# Designing a minibinder for a Streptomyces SH3 domain-containing protein

The target is an SH3 domain-containing protein from Streptomyces.

Target sequence: MNSVRRKILGVATVFATAATLMGTAGPANAATYLCQVSGSTIPCTTVTGIDPGSWLQVRTGPGYGYGPIYEPYSRLHNGNQVGLTCWKLGDGAYDNPNYRYWMWVEVGNSYGGFVNDWYLNTGNPDVWKQQIRQCPA

Starting binder sequence: ELKVFKENPEVLAAYKKFKKDVNDDFKEYEAAGKSPGAVAKFLKSVAKDFGGFRKVVFANKLPKKDRKKIEKEAKKLLKALGLKKEDIEFIFAF

Co-folded model of the target and the binder:
Amino acid sequence: MNSVRRKILGVATVFATAATLMGTAGPANAATYLCQVSGSTIPCTTVTGIDPGSWLQVRTGPGYGYGPIYEPYSRLHNGNQVGLTCWKLGDGAYDNPNYRYWMWVEVGNSYGGFVNDWYLNTGNPDVWKQQIRQCPA
Amino acid sequence: ELKVFKENPEVLAAYKKFKKDVNDDFKEYEAAGKSPGAVAKFLKSVAKDFGGFRKVVFANKLPKKDRKKIEKEAKKLLKALGLKKEDIEFIFAF
Repeated sequence: MNSVRRKILGVATVFATAATLMGTAGPANAATYLCQVSGSTIPCTTVTGIDPGSWLQVRTGPGYGYGPIYEPYSRLHNGNQVGLTCWKLGDGAYDNPNYRYWMWVEVGNSYGGFVNDWYLNTGNPDVWKQQIRQCPA
Repeated sequence: ELKVFKENPEVLAAYKKFKKDVNDDFKEYEAAGKSPGAVAKFLKSVAKDFGGFRKVVFANKLPKKDRKKIEKEAKKLLKALGLKKEDIEFIFAF
């Protein structure tokens, strides 16, 4: 009952220390995380990949032909935080015309609308689609 | 005459198509009497036409500075058709 666990503890201590240091280097804040929006805890992320001097436009629908919501306050910039409600297919992103995922985002506790997910730090669609549902028709 | 168009015939052909399509969109807008609803439809059509052009530009893997030169030419075209600066900026917003 006594000798085997002590040998395992010695080996585990060495590997656990190295694994712990390597495991903390992940990009946890570079993808989705939980945040509070209008009293609810939902997936959140940040805006990324917007050219200097331009903005990410929150729109009434999943495409560049849809009008703005709540101008001028519906213009987002790199680093702005948004909540993630649901996704819908639409137009391809400006910087990647084959990327057609649009997110209904919640901005602060104020308003919501669609942006192309190419400009959100959400990562791989195969991963985030498991947590974020398709918007109702 | 832009060097990027001379060096990229597929991009030039797509730009010529974009010009034609936007001019056709504009004719439809004029025929509708330039009503507020017709403005919205026109802007949607132009954004769709621009999206089609962008697909070709990105498929040709142009450097960002070359894409910006092409954007400037597209903005000049839209300005010449009488679009407001705000509407042009909105068409090109992300």

Nothing here is measured in a laboratory; all structures and effects on binding are computed predictions.

## Candidate 1

Could leucine in place of the binder's Arg54 weaken the interaction with the target?

Yes, it is predicted to weaken it. Arg54, on helix 3, lies against target Tyr94 and hydrogen-bonds to the backbone of target Gly92. Leucine's side chain cannot form that bond, which may matter in this setting, although the variant has no reliable modelled placement to confirm it. The starting design remains the baseline.

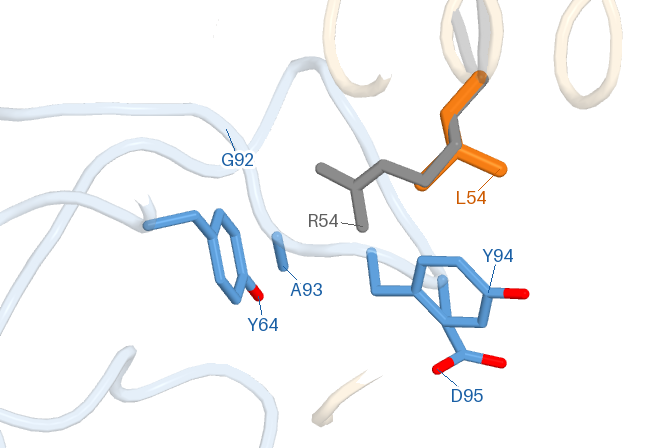
Leucine (orange) in place of binder Arg54 (gray), overlaid on the baseline pose, with target residues including Gly92 and Tyr94 in blue. In every panel, a dashed line is a polar contact in that particular model; the text follows the consensus of the predictions, so the two can differ.

## Candidate 2

If the binder had threonine in place of Phe92 and methionine in place of Phe94, would it lose grip on the target?

Yes, its predicted grip loosens. Phe92, on helix 5, only grazes target Ser54, but Phe94, the binder's last residue, nestles among target Ile50, Asp51, Ser54, Leu56, Tyr94 and Tyr119. Losing either ring could be costly, and the variant's position is too uncertain to say more.

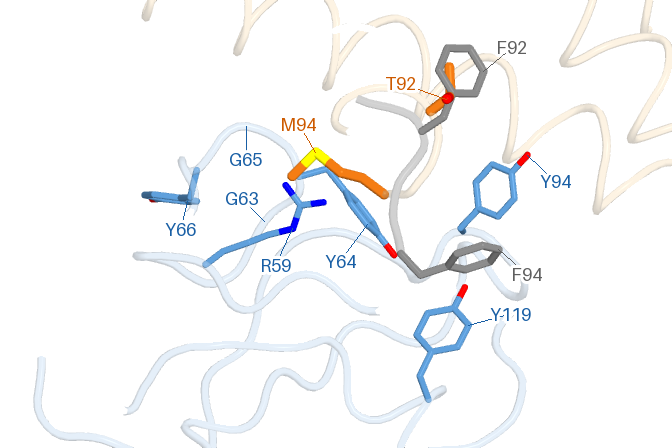
Methionine and threonine in place of binder Phe94 and Phe92, overlaid on the baseline pose near target Tyr64, Tyr94 and Tyr119.

## Candidate 3

Would you expect asparagine in place of Ala32, aspartate in place of Arg54 and phenylalanine in place of Lys55 to help this binder engage the target?

No, they are predicted to hinder engagement, and no clear complex emerges. Ala32, on helix 2, makes no lasting contact, and Lys55 only brushes target Pro97. Aspartate reverses the charge at binder position 54 and may be too short to cover target Tyr94, but its effect is not isolated.

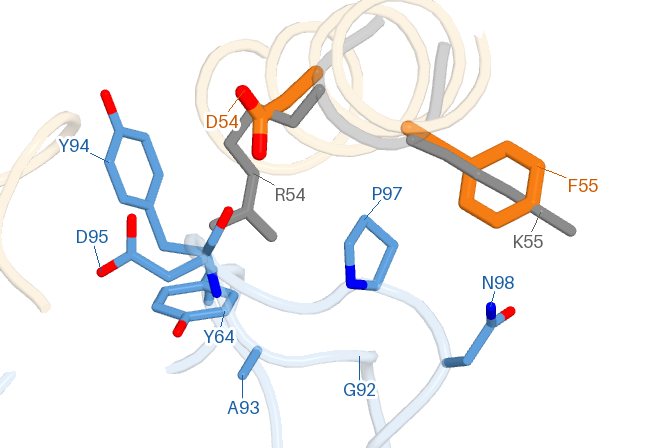
Aspartate and phenylalanine in place of binder Arg54 and Lys55, with target Gly92, Tyr94, Asp95 and Pro97.

## Candidate 4

Is phenylalanine in place of the binder's Arg54, with leucine in place of Lys55, likely to strengthen binding?

No, predicted binding weakens. Both helix 3 positions trade a positive charge for a hydrophobic group, giving up the arginine's hydrogen bond to target Gly92. Extra hydrophobic surface near target Tyr94 and Pro97 is apparently not enough, though the new contacts cannot be assigned.

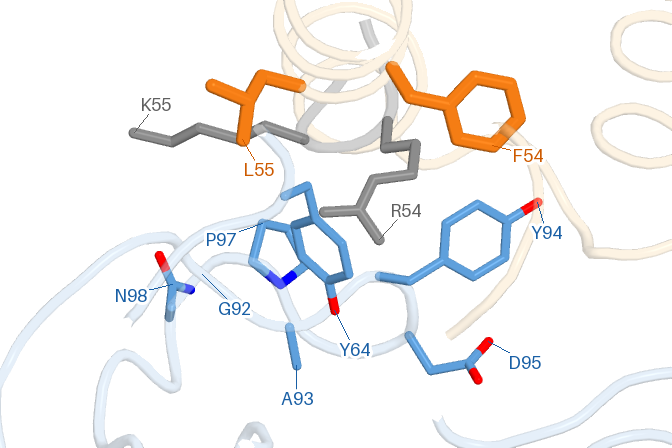
Phenylalanine and leucine in place of binder Arg54 and Lys55, with target Gly92, Tyr94 and Pro97.

## Candidate 5

Could alanine in place of the binder's Glu71 and leucine in place of Phe92 weaken the interaction?

Yes, a weaker interaction is expected, and the variant's placement is uncertain. Glu71, on helix 4, rests against target Tyr94 and hydrogen-bonds to it, which alanine's methyl group cannot do. That is a plausible cause, but the loss of the Phe92 ring may contribute.

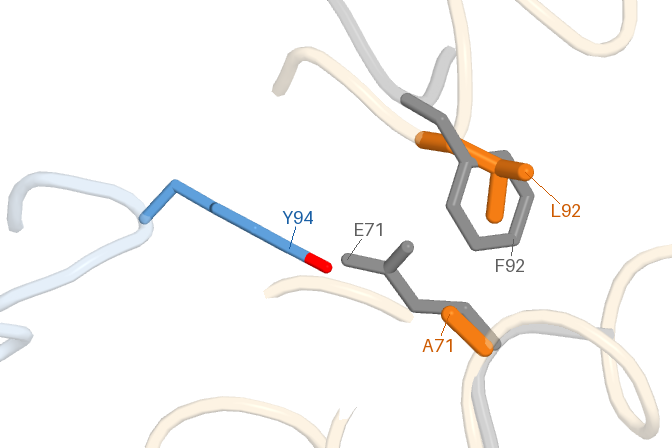
Alanine and leucine in place of binder Glu71 and Phe92, overlaid on the baseline pose beside target Tyr94.

## Candidate 6

If the binder had arginine in place of Phe94, would it lose grip on the target?

No, its predicted grip tightens greatly. Arginine keeps the contacts with target Ile50, Leu56, Tyr94 and Tyr119, as well as the backbone hydrogen bond with Trp55. It adds salt bridges to target Asp51 and Asp95 and hydrogen bonds to Ser54 and, through its own backbone, Tyr64. Meanwhile, binder Phe58 shifts from target Tyr94 to Asn96.

This pocket is both hydrophobic and acidic, so it probably suits a long carbon chain with a positive tip. The variant becomes the baseline.

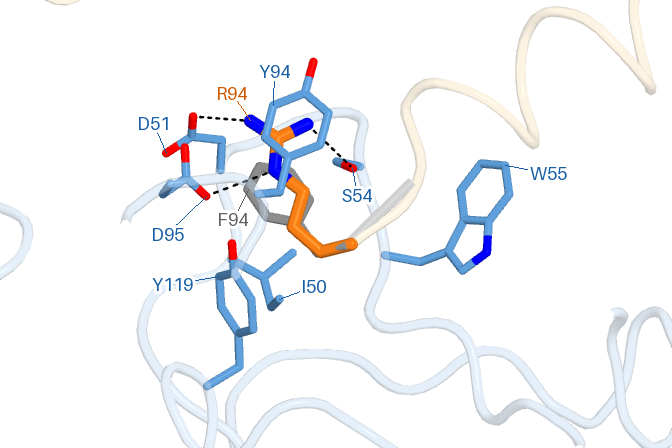
Arginine in place of binder Phe94, among target Ile50, Asp51, Ser54, Trp55, Asp95 and Tyr119.

## Candidate 7

Would you expect isoleucine in place of Lys55 and tryptophan in place of Phe92 to help this binder engage the target?

No, modelled engagement is far poorer. In the current baseline, Lys55 meets target Pro97 and Phe92 meets target Tyr94. Tryptophan may be too bulky, or branched isoleucine may fit badly; without a dependable structure, the cause stays open.

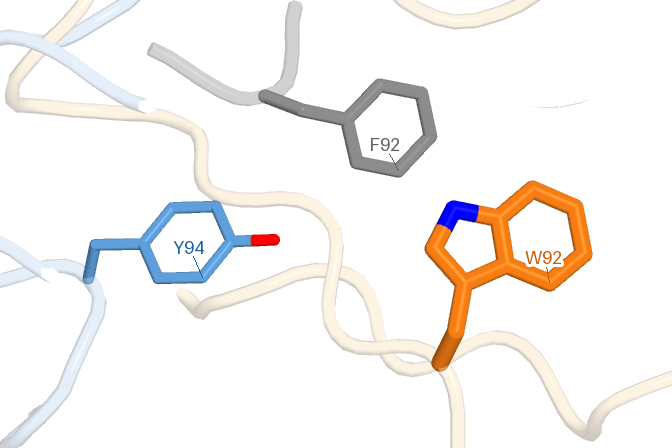
Tryptophan in place of binder Phe92, overlaid on the baseline pose beside target Tyr94.

## Candidate 8

Is leucine in place of the binder's Phe50, with valine in place of Arg54, likely to strengthen binding?

Yes, stronger binding is predicted. Both smaller helix 3 side chains still touch target Tyr94, and binder Lys68 regains a salt bridge with target Asp51. Arg54's hydrogen bond, which in the baseline goes to the backbone of target Tyr94, is lost, so it seems dispensable here. The pair may fit around the tyrosine more comfortably, though neither can take the credit alone. Both mutations join Arg94 in the baseline.

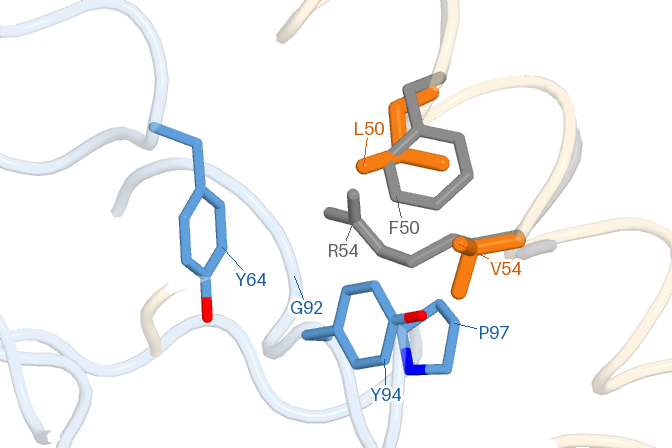
Valine and leucine in place of binder Arg54 and Phe50, near target Tyr64, Gly92 and Tyr94.

## Candidate 9

Could aspartate in place of the binder's Phe58 and lysine in place of Arg94 weaken the interaction?

Yes, the computed interaction is far weaker, with no well-defined complex. Aspartate removes the helix 3 ring that covers target Asn96 and Pro97. Lysine keeps a positive charge but lacks arginine's broad tip, which may be needed to span target Asp51 and Asp95. Either change could be responsible.

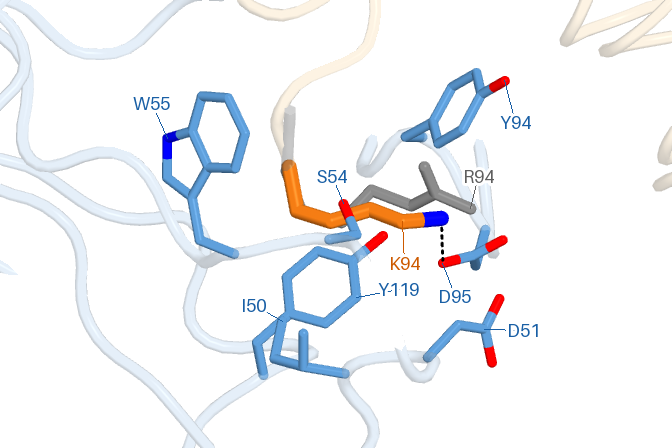
Lysine in place of binder Arg94, with target Asp51, Trp55, Asp95 and Tyr119.

## Candidate 10

If the binder had glycine in place of Ala93 and alanine in place of Arg94, would it lose grip on the target?

Yes, its grip is predicted to loosen sharply. In the terminal loop, Ala93 leans on target Trp55, and its backbone hydrogen-bonds to target Arg59. Glycine adds flexibility, while alanine cannot make Arg94's salt bridges. Together they probably unmoor the tail, though the variant cannot be positioned with confidence.

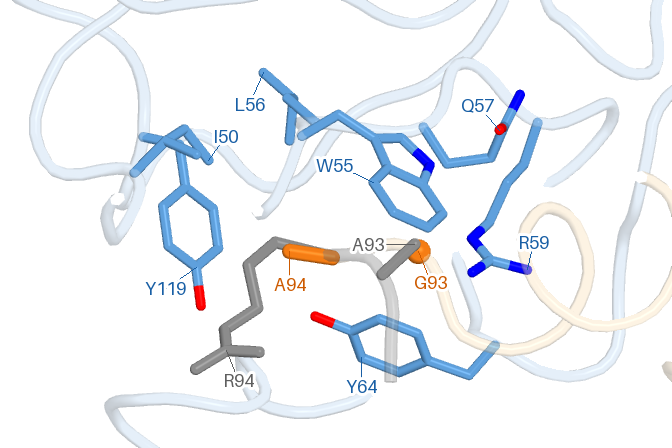
Alanine and glycine in place of binder Arg94 and Ala93, with target Trp55, Leu56 and Arg59.

## Candidate 11

Would you expect leucine in place of Lys44 and isoleucine in place of Phe92 to help this binder engage the target?

No, they are expected to hinder it severely. On helix 3, Leu44 extends lysine's contact with target Gly65 to Tyr66 and Gly67. However, Ile92 leaves target Tyr94 and merely skims Ser54, and binder Ala93 loses its hydrogen bond to target Arg59. The losses near the tail seem to outweigh the wider contact on helix 3.

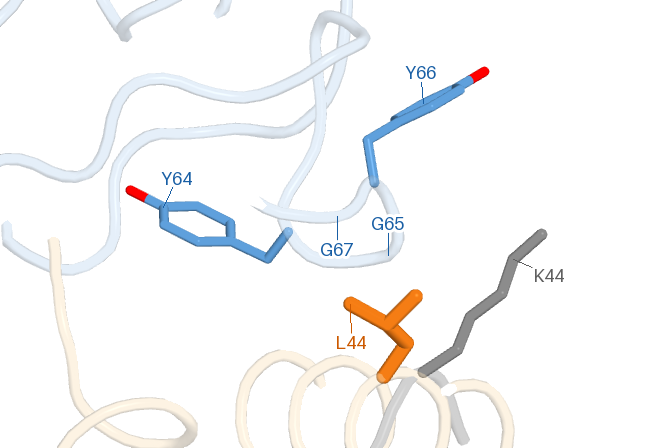
Leucine in place of binder Lys44, beside target Tyr64, Gly65, Tyr66 and Gly67.

## Candidate 12

Is arginine in place of the binder's Phe58, with leucine in place of Phe92, likely to strengthen binding?

No, predicted binding is much weaker. The mutations remove the ring lying on target Asn96 and Pro97 and the ring lying on target Tyr94. Flat aromatic faces often pair well with proline and tyrosine, which may explain the drop, but no trustworthy structure shows what the replacements do.

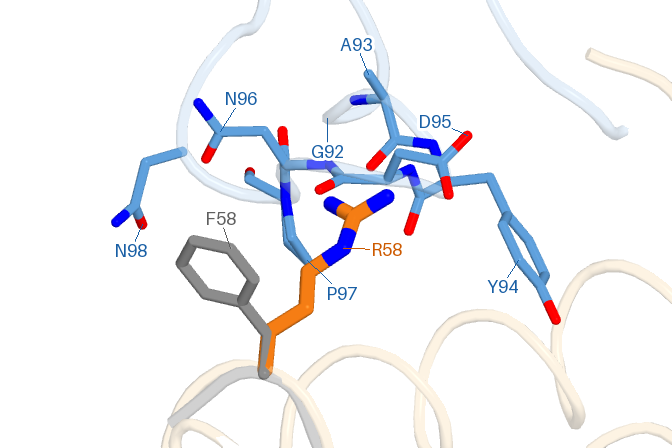
Arginine in place of binder Phe58, overlaid on the baseline pose near target Asp95, Asn96 and Pro97.

## Candidate 13

Could arginine in place of the binder's Lys44 and tyrosine in place of Val54 weaken the interaction?

That is unlikely; it is predicted to stay similar. Arg44 stretches along target Gly65, Tyr66 and Gly67 and hydrogen-bonds to the Gly65 backbone, while Tyr54 stays against target Tyr94. The backbones of binder Ala47 and Ile91 gain hydrogen bonds to that tyrosine, and binder Lys48 pairs with target Asp91.

In exchange, target Tyr94 loses its hydrogen bond with binder Glu71 and its contact with Phe92, and binder Arg94 loses its salt bridge to target Asp51. Gains and losses appear to cancel, and the baseline stands.

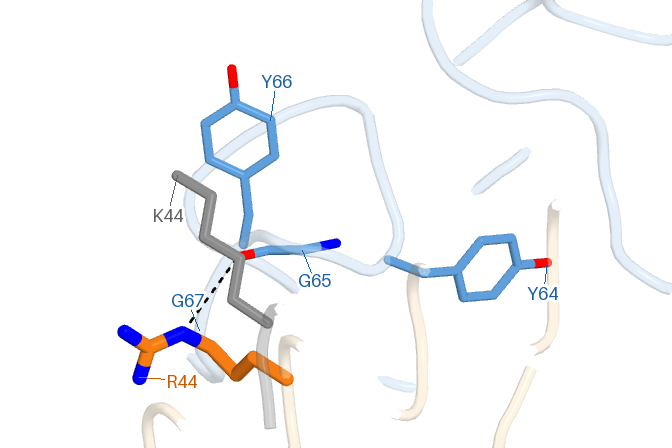
Arginine in place of binder Lys44, beside target Gly65, Tyr66 and Gly67.

## Candidate 14

If the binder had leucine in place of Phe90 and serine in place of Arg94, would it lose grip on the target?

Yes, its modelled grip loosens greatly, and where it sits becomes unclear. Leucine removes the helix 5 ring resting on target Gln57 and Pro68. Serine is short and uncharged, so it probably leaves Arg94's acidic pocket unfilled. Both losses may count.

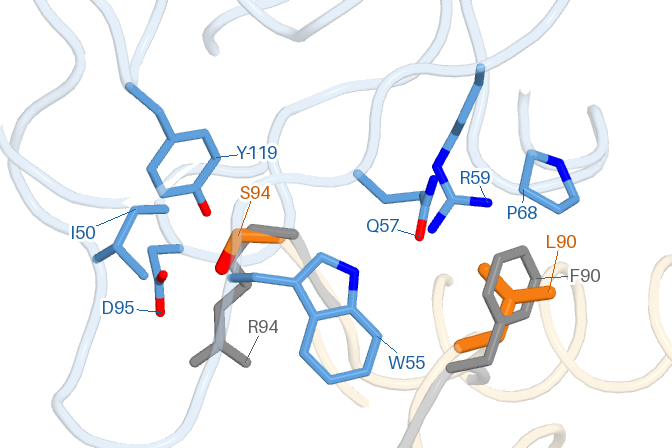
Serine and leucine in place of binder Arg94 and Phe90, with target Gln57, Pro68, Asp95 and Tyr119.

## Candidate 15

Would you expect tyrosine in place of Phe42 and phenylalanine in place of Arg94 to help this binder engage the target?

No, predicted engagement falls steeply, and no convincing arrangement emerges. Phe42, on helix 3, has no consistent contact with the target. The lost salt bridges to target Asp51 and Asp95 are the likelier cause, since candidate 6 isolates arginine's advantage over phenylalanine.

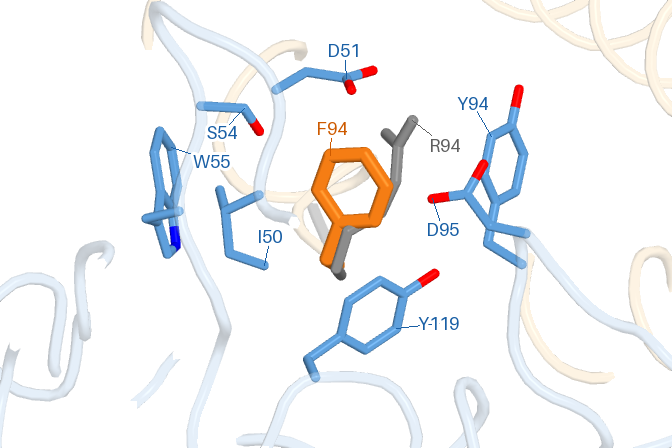
Phenylalanine in place of binder Arg94, with target Ile50, Asp51, Asp95 and Tyr119.

## Candidate 16

Is serine in place of the binder's Phe90 likely to strengthen binding?

No, binding is predicted to be far weaker. Phenylalanine covers target Gln57 and Pro68, whereas serine makes only glancing contact with target Trp55. As the sole mutation, it accounts for the drop, suggesting that this surface needs a large nonpolar partner.

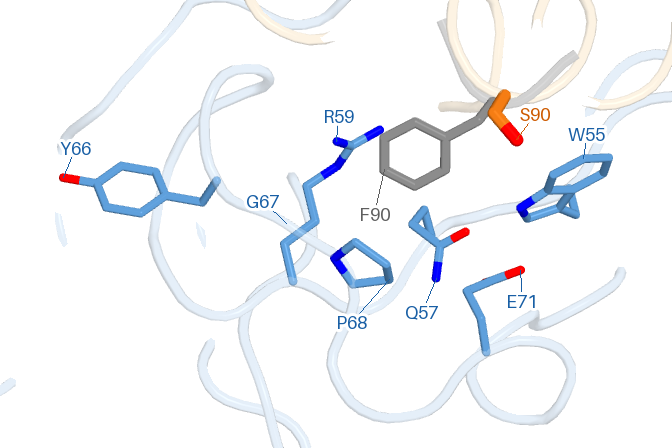
Serine in place of binder Phe90, near target Trp55, Gln57 and Pro68.

## Candidate 17

Could leucine in place of both Val54 and Ile91, with phenylalanine in place of Arg94, weaken the binder's interaction with the target?

Yes, a much weaker interaction is predicted. Leu54 still touches target Tyr94, and Leu91, like isoleucine, makes no lasting contact. Phe94 fills the pocket and keeps the backbone bond with target Trp55, but forms no salt bridges.

Binder Phe58 and Glu71 settle against target Tyr94, while binder Lys44, Ala47 and Leu50 part from target Gly65, Tyr64 and Tyr94, respectively. The missing arginine is again the leading suspect, though the leucines may share the blame.

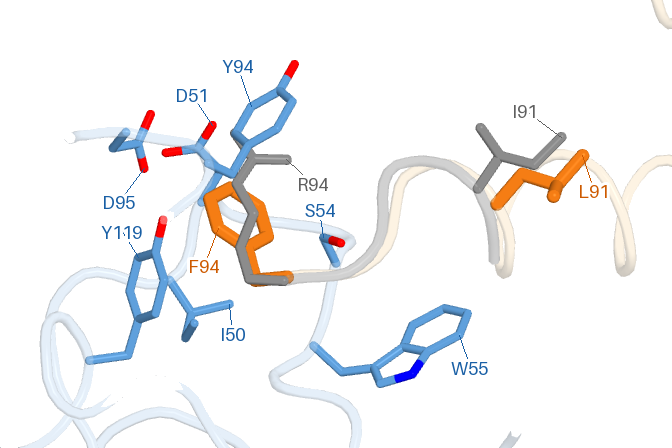
Phenylalanine and leucine in place of binder Arg94 and Ile91, with target Asp51, Trp55, Tyr94 and Asp95.

## Candidate 18

If the binder had leucine in place of both Val39 and Lys44, and arginine in place of Val54, would it lose grip on the target?

No, its predicted grip tightens. All these positions lie on helix 3. Leu44 spreads over target Gly65, Tyr66, Gly67 and Ile69, and Leu39 just reaches target Tyr70. Arg54 keeps valine's contact with target Tyr94 and adds hydrogen bonds to its backbone and side chain.

Elsewhere, binder Leu43 meets target Ile69, and binder Asp87 hydrogen-bonds to target Tyr70. Binder Phe58 moves from target Asn96 to Asp95, and Phe90 leaves target Pro68. Broader loop coverage and the new hydrogen bonds plausibly explain the gain, though no mutation is tested alone. All are carried forward.

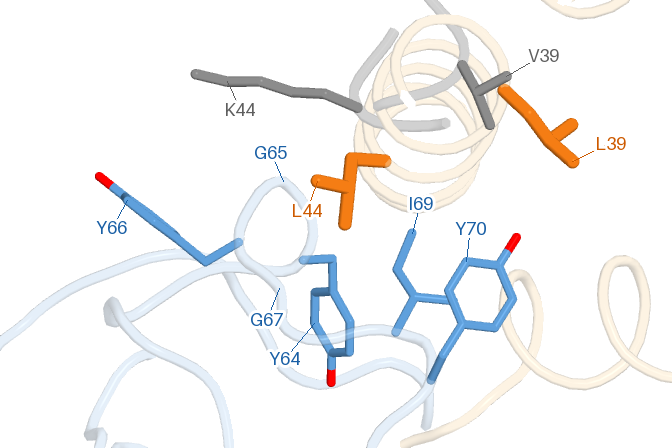
Leucines in place of binder Lys44 and Val39, near target Gly65, Tyr66, Gly67, Ile69 and Tyr70.

## The resulting design

Candidate 18 is the best overall, with far better predicted binding than the start. It differs from the starting binder in having Leu39, Leu44, Leu50 and Arg94.

Final sequence: ELKVFKENPEVLAAYKKFKKDVNDDFKEYEAAGKSPGALAKFLLSVAKDLGGFRKVVFANKLPKKDRKKIEKEAKKLLKALGLKKEDIEFIFAR

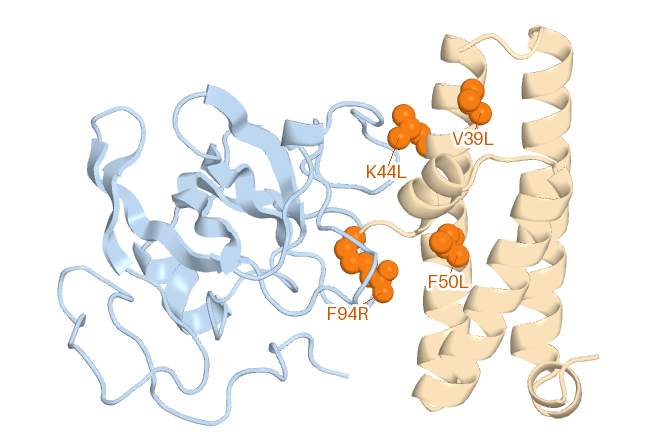
The whole final complex, with the target pale blue, the binder pale orange and the side chains that differ from the start as orange spheres.

## What this target wants from a binder

Above all, the predictions favor arginine at binder position 94, where it lies among target Ile50, Leu56, Tyr94 and Tyr119 and pairs with Asp51 and Asp95. They also favor phenylalanine at binder position 90, against target Gln57 and its neighbors. Single mutations support both choices.

Target Tyr94 is the other hub, surrounded by binder Leu50, Arg54, Glu71 and Phe92, which mix nonpolar contact with hydrogen bonding. Binder position 54 depends on context: arginine and valine each appear in an improved design, while leucine alone sets the starting design back. On evidence from combined mutations only, the predictions also favor binder Phe58 against target Pro97 and binder Leu44 along the target loop from Gly65 to Ile69.

They argue against replacing the binder's Arg94 or cutting Phe90 down to a small polar residue. Every candidate that changes binder Lys55, Phe58, Glu71 or Phe92 also fares worse, although always alongside other mutations, so these are safest left in place.